# A nanobody against CheW, edit by edit

The starting design was a 124-residue nanobody, modelled with all three CDRs against the chemotaxis protein CheW from Bacteroidota. Every structure and binding outcome here was computed, and none was measured.

Target sequence: MEKLNSYLTFKLGNETFAANVTHVLHILGVPEITKMPNSPDYVLGVMNLRGQVLPVIDPHPRFKIKPQETTKNTCIVVLEITINDEKFQIGSLMDSVQEVIEVDKANILPPPELGTEYNSKYIEGVIQKGEKFILILNITQVFSELSSDIK

Starting nanobody, numbered sequentially along the chain: DVQLVESGGGLVQPGGSLRLSCAYSGSFDIIAYMDWYRQAPGKERELVAGISILRFINADSTNYADSVKGRFTISRDSAKNTVYLQMNSLKPEDTAVYYCNADVFRDGQPYNYWGQGTQVTVSS

Predicted complex (target, then binder):
């Protein structure tokens, strides 16, 4: 059986998010990032990953979360997304990576309408783990507007 | 700590094949990615192949240097905690020490580990 219900959990500020591991190519410590002129503020620059150059994105503003100072836990999650049948790799800056969890799809709750401070189109579901809630990102939706601007 | 142990190197004639193994063990929360690198005498280490351990979908989880595409195949056996490098159509230029590398997370922190290497020699 494929592990299509496995999620990587990570932090942006005090909020816990998750991404389906099918989108996660790599997780690494923060490398040298080369700033790009004339790029949007949420684009931190580019990085070299095994000889390939890919953009590094700061997702904090998309979720109205104050950017955090870099710590020893700060990392880059390399994501693969498909937009218009084309695959793109991006580095996404996370305050920390926590764990991989297995989730039964039947236990995924719909995104809450009340109490959220960000566009619900970026959240595809909620996982309750104990007394905590984990927000599952719609990875394609979160980054689709970036691809639209780049084209 | 994570330990990486390479094996399977040796002497082989041009056109021959070898399969390298990298067994991983130890204390970790996540192994995200594993690579094979090689280093010929007097040269810098260079990437050969890589595989995403997190992603369980087919061949799209792998990456290869141009110099080995079509000849080398990286794969894994999760039950044995092992990553393999199948090397076919070997050339003298493939002579090097081959190293396994892993990107690992433990206690919320990223770590990178190297194996000790295994010698591959391609010669008549």
């Amino acid at each position: 059986m494929e592990k299509l219900n496995s999620y990587l959990t990570f932090k942006l500020g005090n909020e816990t998010f998750a991404a389906n591991v099918t989108h996660v190519l790599h997780i690494l410590g923060v490398p040298e990032i080369t700033k790009m002129p004339n790029s949007p503020d949420y684009v931190l620059g580019v990085m070299n990953l095994r000889g390939q150059v890919l953009p590094v994105i700061d997702p904090h503003p998309r979720f109205k979360i104050k950017p955090q100072e870099t710590t020893k836990n700060t990392c880059i999650v390399v994501l693969e997304i498909t937009i218009n049948d084309e695959k793109f790799q991006i580095g996404s800056l996370m305050d920390s990576v926590q764990e991989v969890i297995e989730v039964d799809k039947a236990n995924i709750l719909p995104p809450p309408e009340l109490g959220t401070e960000y566009n619900s189109k970026y959240i595809e579901g909620v996982i309750q783990k104990g007394e905590k809630f984990i927000l599952i990102l719609n990875i394609t939706q979160v980054f689709s507007e970036l691809s639209s601007d780049i084209k | 700590d994570v330990q990486l142990v390479e094996s399977g190197g040796g002497l082989v004639q041009p056109g021959g094949s070898l399969r390298l193994s990298c067994a991983y063990s130890g204390s970790f929360d996540i192994i995200a990615y594993m690579d094979w690198y090689r280093q010929a005498p007097g040269k810098e280490r260079e990437l050969v192949a890589g595989i995403s351990i997190l992603r369980f979908i087919n061949a799209d989880s792998t990456n290869y240097a141009d110099s080995v595409k079509g000849r080398f195949t990286i794969s894994r056996d999760s039950a044995k905690n092992t990553v393999y490098l199948q090397m076919n159509s070997l050339k003298p230029e493939d002579t090097a020490v081959y190293y396994c590398n892993a990107d690992v997370f433990r206690d919320g922190q990223p770590y990178n580990y190297w194996g000790q290497g295994t010698q591959v020699t391609v010669s008549s």

The nanobody lay across the target's strand from L25 to L28. CDR1 reached target residues H26, I27, E99 and V100, and joined the framework around the target's R50. CDR2 covered the stretch near the target's T22 and formed a salt bridge with its E80. CDR3 met the target's H26 and extended toward its C75, V97 and K72.

## The edge of CDR2 and the face of CDR1

The first candidate was F56L, and its predicted effect on binding was about neutral. The binder's phenylalanine had only grazed the target's K3, and leucine only grazed its S6. With so little contact either way, the aromatic ring apparently mattered little. The starting design remained the best so far.

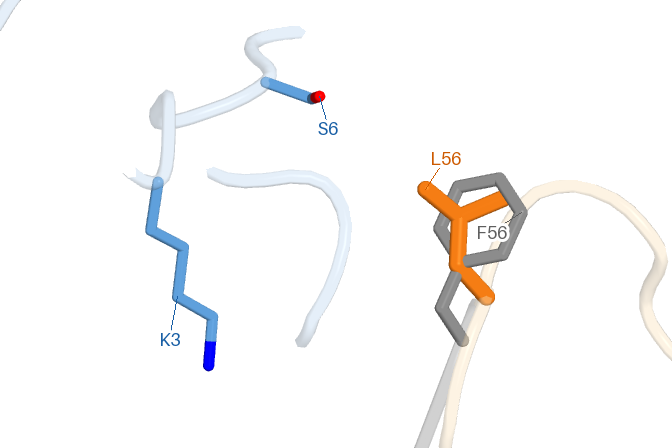
F56L near target residues K3 and S6, with the old side chain in gray, the new one in orange and the target's residues in blue. Dashes in these pictures mark polar contacts in a single prediction; the text goes by what most predictions agree on, which may be fewer bonds.

Predicted binding after D35L was worse than that of the starting design. The binder's aspartate had rested against the target's R50, and with leucine the complex could not be modelled with confidence. A carboxylate complements arginine's positive charge, so a greasy replacement probably made a poor neighbor.

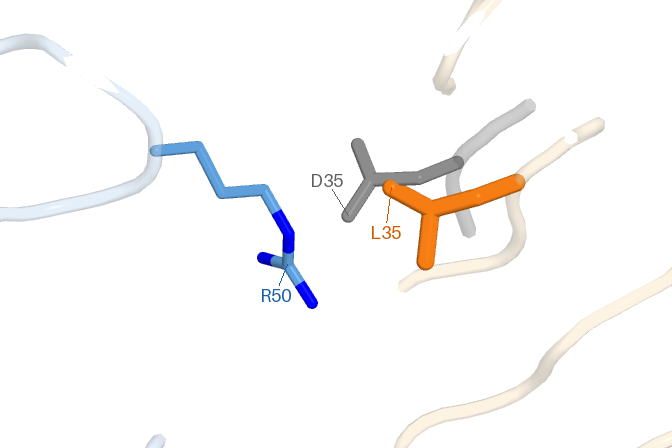
D35L beside the target's R50.

Compared with the same design, the binder carrying Y33T showed a predicted loss of affinity. Tyrosine had leaned on the target's H26 and R50, whereas threonine gave no dependable pose. Its short, branched side chain may have fitted this spot poorly.

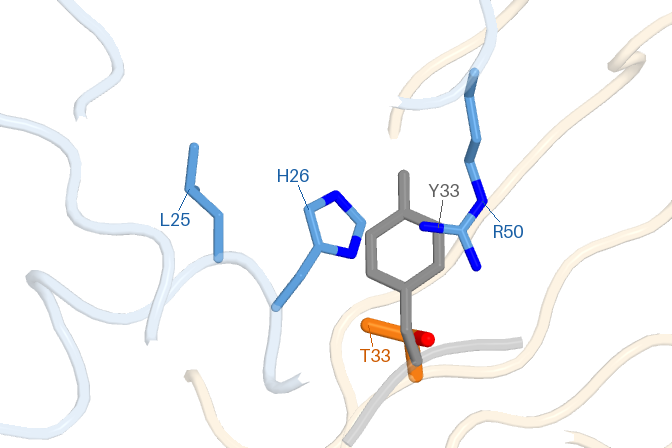
Y33T with target residues L25, H26 and R50.

The interface with I30Y was also predicted to be weaker. The binder's isoleucine had nestled against the target's E99 and V100, and tyrosine left the binding arrangement uncertain. A long ring ending in a hydroxyl may have been too much for that space.

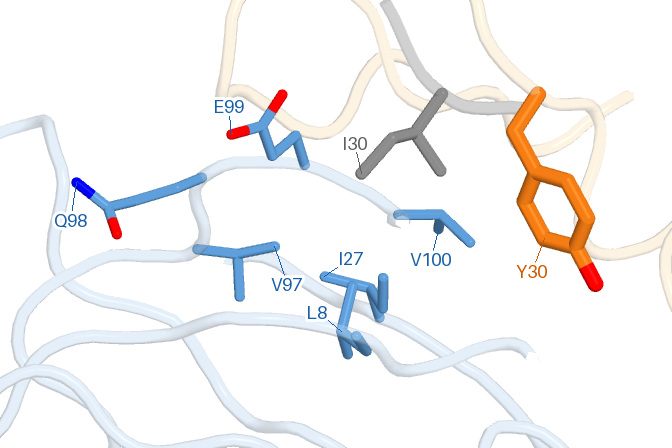
I30Y among target residues L8, I27 and V97 to V100.

Taken on its own, Y33D appeared to disfavor binding in the prediction. An acid near the target's H26 and R50 might sound attractive, but no reliable complex emerged. A complementary charge nearby was evidently not enough.

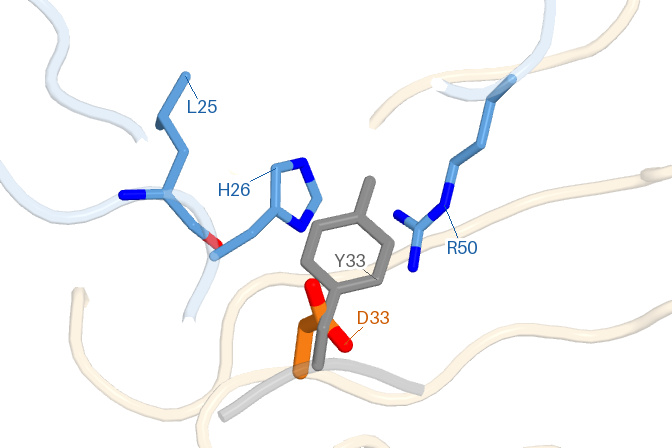
Y33D with target residues L25, H26 and R50.

The computed consequence of Y33L/D103Y was weakened binding. The pair removed both the tyrosine that touched the target's H26 and R50 and the CDR3 aspartate that hydrogen-bonded to H26. The resulting pose was doubtful, and neither edit could be blamed separately. The starting design still stood.

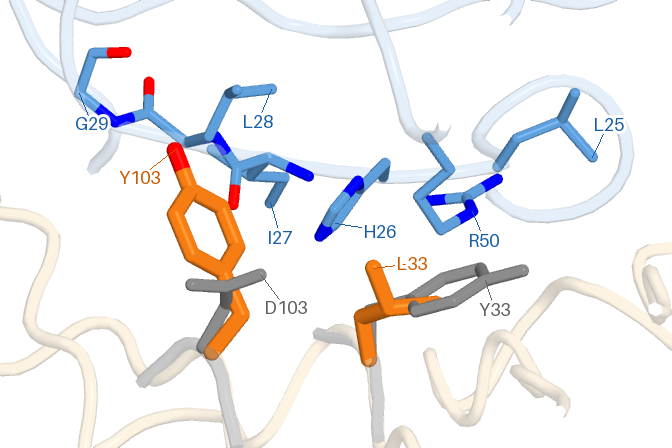
Y33L/D103Y laid onto the earlier pose, with target residues L25 to G29 and R50.

The predicted effect of Y33S/S52A was an improvement, and it became the best design so far. The new S33 hydrogen-bonded to the target's H26. A52 stayed against the target's L25, although it gave up serine's hydrogen bond to that backbone.

Neighboring contacts shifted too. The binder's A32, Y37 and D103 picked up the target's H26, R50 and L28, respectively, while its L47 left R50 and its L54 and F105 left I27. Smaller side chains may have let the surfaces settle differently. Since threonine and aspartate had fared worse at 33, shrinking that residue was no general recipe, and the credit belonged to the pair.

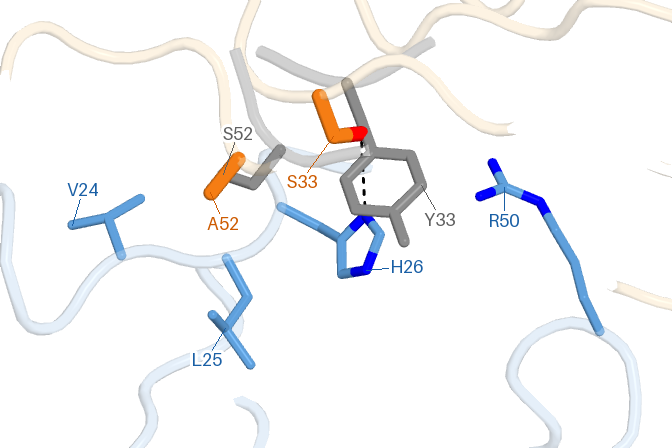
Y33S/S52A with target residues V24, L25, H26 and R50.

Predicted binding after I30D was far worse than that of the new best design. The binder's isoleucine by then touched the target's I27 as well as E99 and V100, and aspartate produced no trustworthy pose. It would have brought a charge against two hydrophobic residues and a fellow acid. Together with I30Y, this suggested a need for a medium-sized aliphatic side chain.

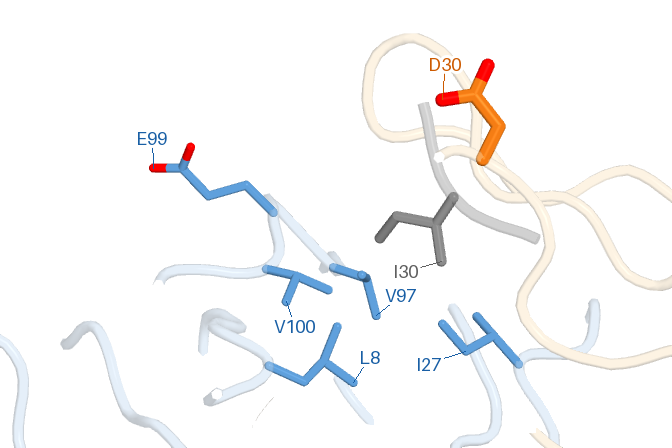
I30D laid onto the earlier pose, with target residues L8, I27, V97, E99 and V100.

## The CDR2 and CDR3 loops

Compared with the best design so far, the binder carrying F56P showed a predicted gain in affinity, and the edit was kept. Phenylalanine had no lasting contact in that design, while proline sat against the target's T22. Proline also restricts the backbone, which may have steadied CDR2 in a way that the earlier leucine could not.

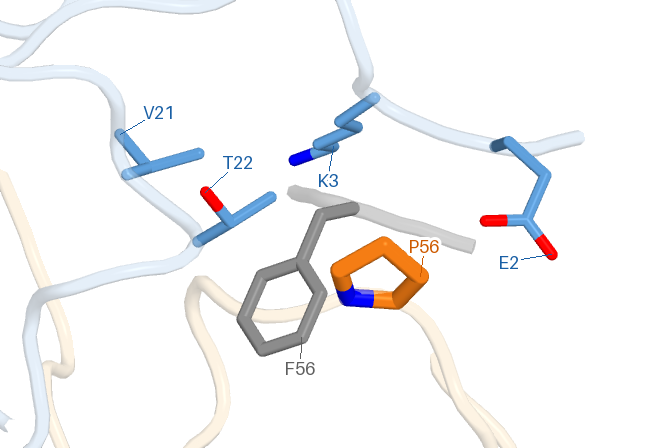
F56P near target residues E2, K3, V21 and T22.

The interface with F105L was predicted to be far better, and this edit was carried forward too. The binder's phenylalanine had touched the target's C75 and V97, whereas leucine touched only V97. The contacts alone did not explain so large a gain. Perhaps a smaller, more flexible hydrophobic side chain let CDR3 sit more comfortably.

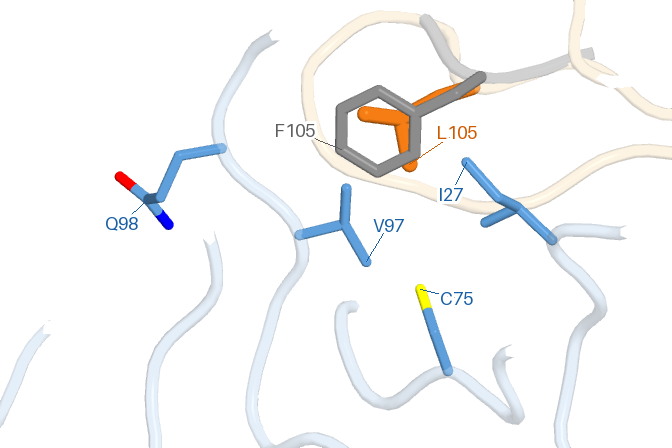
F105L with target residues I27, C75, V97 and Q98.

On its own, P110Q appeared to disfavor modelled binding strongly. The binder's proline had fitted against the target's L28, G29 and C75, and with glutamine no convincing arrangement was found. A compact, rigid ring probably suited this largely nonpolar patch better than a flexible amide, and may also have held the loop's shape.

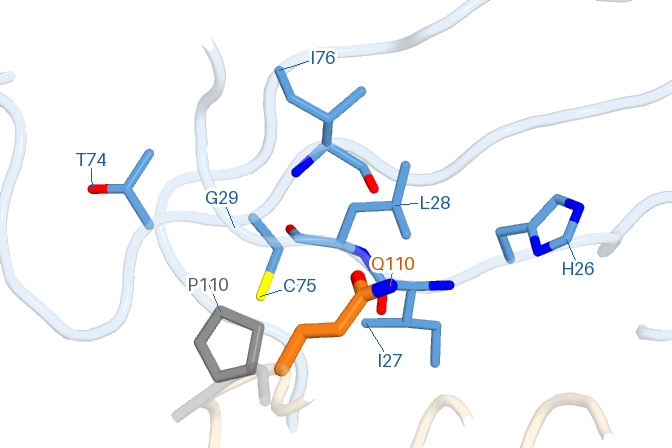
P110Q laid onto the earlier pose, with target residues H26 to G29 and T74 to I76.

The computed consequence of I57D was strengthened binding, making it the best design so far. Neither residue made a persistent contact with the target, so the contacts offered no explanation. An effect on CDR2's shape or on its exposure to water was possible.

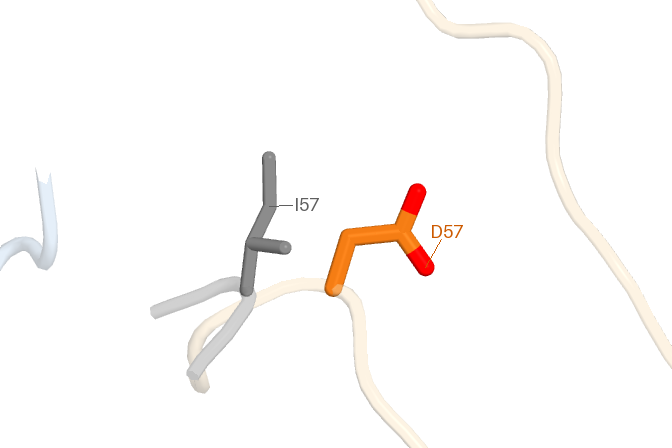
I57D, with no target residue close enough to be drawn.

The predicted effect of R55S/L105V was a reduction in binding. The binder's arginine had lain along the target's T22 and L25, hydrogen-bonded to the T22 backbone and paired with E80. Serine merely brushed the target's V21. Valine at 105 touched the target's I27 instead of V97, while the binder's I30 lost I27 and its L54 lost V100. Losing arginine's reach and charge was a plausible cost, but the two edits were not separated, and both were dropped.

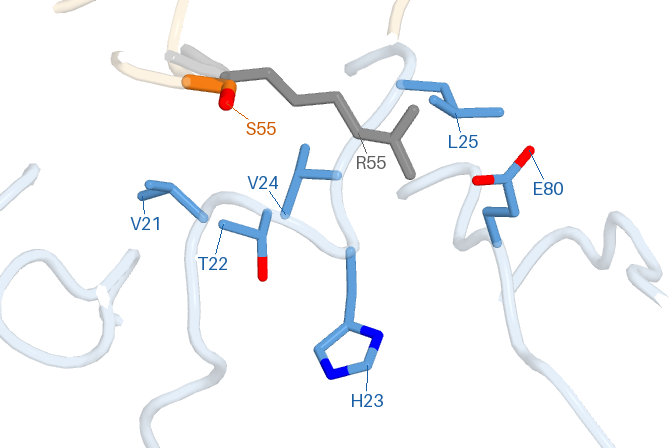
R55S, one edit of the pair, with target residues V21 to L25 and E80.

Predicted binding after Q109R was on par with that of the best design so far. Glutamine had rested on the target's K72. Arginine kept that contact and added the target's N73, but placed a positive charge close to the lysine. The extra contact and the repulsion may have cancelled out, and glutamine stayed.

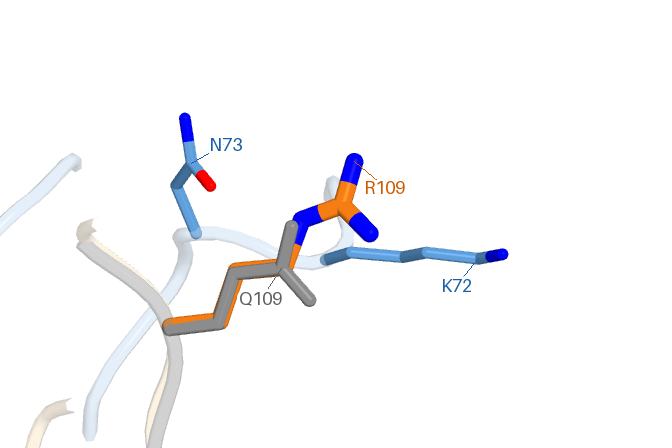
Q109R beside target residues K72 and N73.

## Position 54 and its surroundings

Compared with the best design so far, the binder carrying L54F showed a large predicted loss of affinity. Leucine had sat among the target's V21, V24 and V100, whereas phenylalanine met V24 and I27. Elsewhere, the binder's A32 lost the target's H26, A52 lost L25, and R55 lost its salt bridge to E80. The ring seemed too bulky for this valine cluster, disturbing contacts well beyond itself.

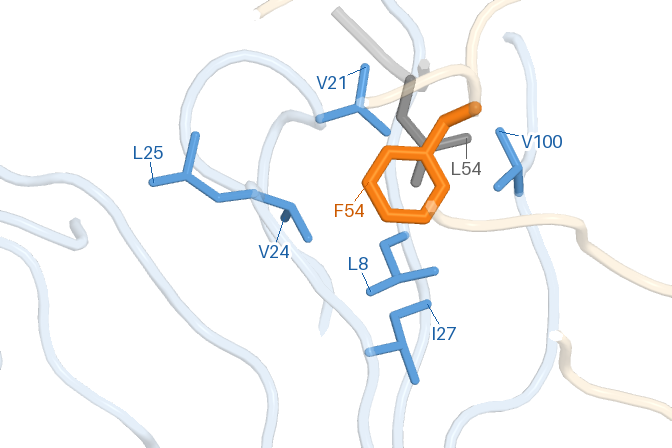
L54F among target residues L8, V21, V24, L25, I27 and V100.

The interface with L54V/Q109S was predicted to be weaker than that of the best design so far. Valine kept the target's V21 and V24 but no longer reached V100. Serine hydrogen-bonded to the target's N73 and to the backbone of its K72. Meanwhile, the binder's R55 gained the target's V21 but lost its bonds to T22 and E80, and the binder's D103 lost a salt bridge to R50. Valine may have been too short, though the pairing left that unproven. The new hydrogen bonds did not make up the difference, and neither edit was kept.

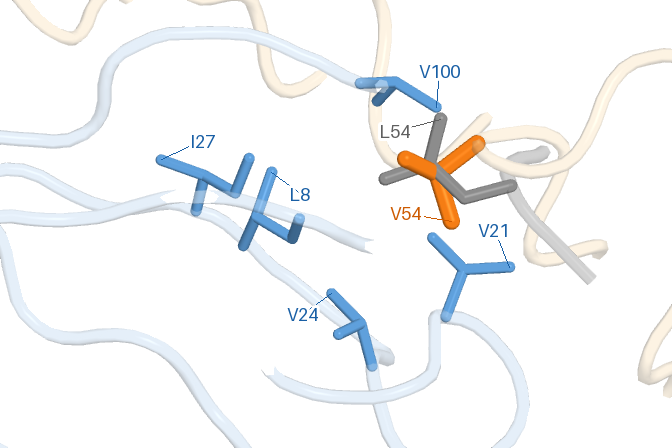
L54V, one edit of the pair, with target residues L8, V21, V24, I27 and V100.

## The interface as a whole

The best design overall carried Y33S/S52A/F56P/I57D/F105L. It was predicted to bind far better than the starting design, with a confidently modelled interface.

Final nanobody: DVQLVESGGGLVQPGGSLRLSCAYSGSFDIIASMDWYRQAPGKERELVAGIAILRPDNADSTNYADSVKGRFTISRDSAKNTVYLQMNSLKPEDTAVYYCNADVLRDGQPYNYWGQGTQVTVSS

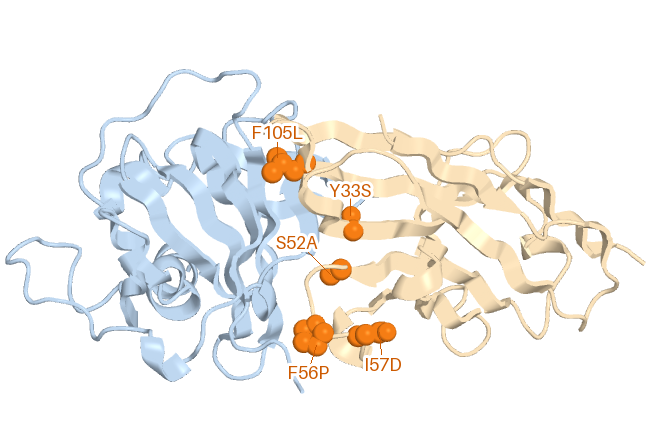
The whole final complex, with the target in pale blue, the binder in pale orange and the side chains that differ from the start as orange spheres.

The predictions favored medium-sized aliphatic side chains on the target's hydrophobic patches: the binder's I30 against I27 and V100, L54 among V21, V24 and V100, and L105 against V97. They also favored binder prolines at 110, against the target's L28, G29 and C75, and at 56, at the edge of the site.

The favored polar arrangement surrounded the target's R50 with the binder's D35, D103 and Y37, and gave the target's H26 hydrogen bonds from D103 and S33, the serine having come together with A52. A long, basic side chain at binder position 55 reached the target's T22 backbone and E80. Binder position 109 accepted glutamine or arginine, and aspartate was preferred to isoleucine at 57 without an evident contact.

The predictions argued against aromatic rings at binder positions 30, 54 and 105, an acid at 30, threonine or aspartate alone at 33, leucine at 35 and glutamine at 110. Above all, they favored side chains sized to each patch that left the polar contacts with the target's H26, R50 and E80 intact.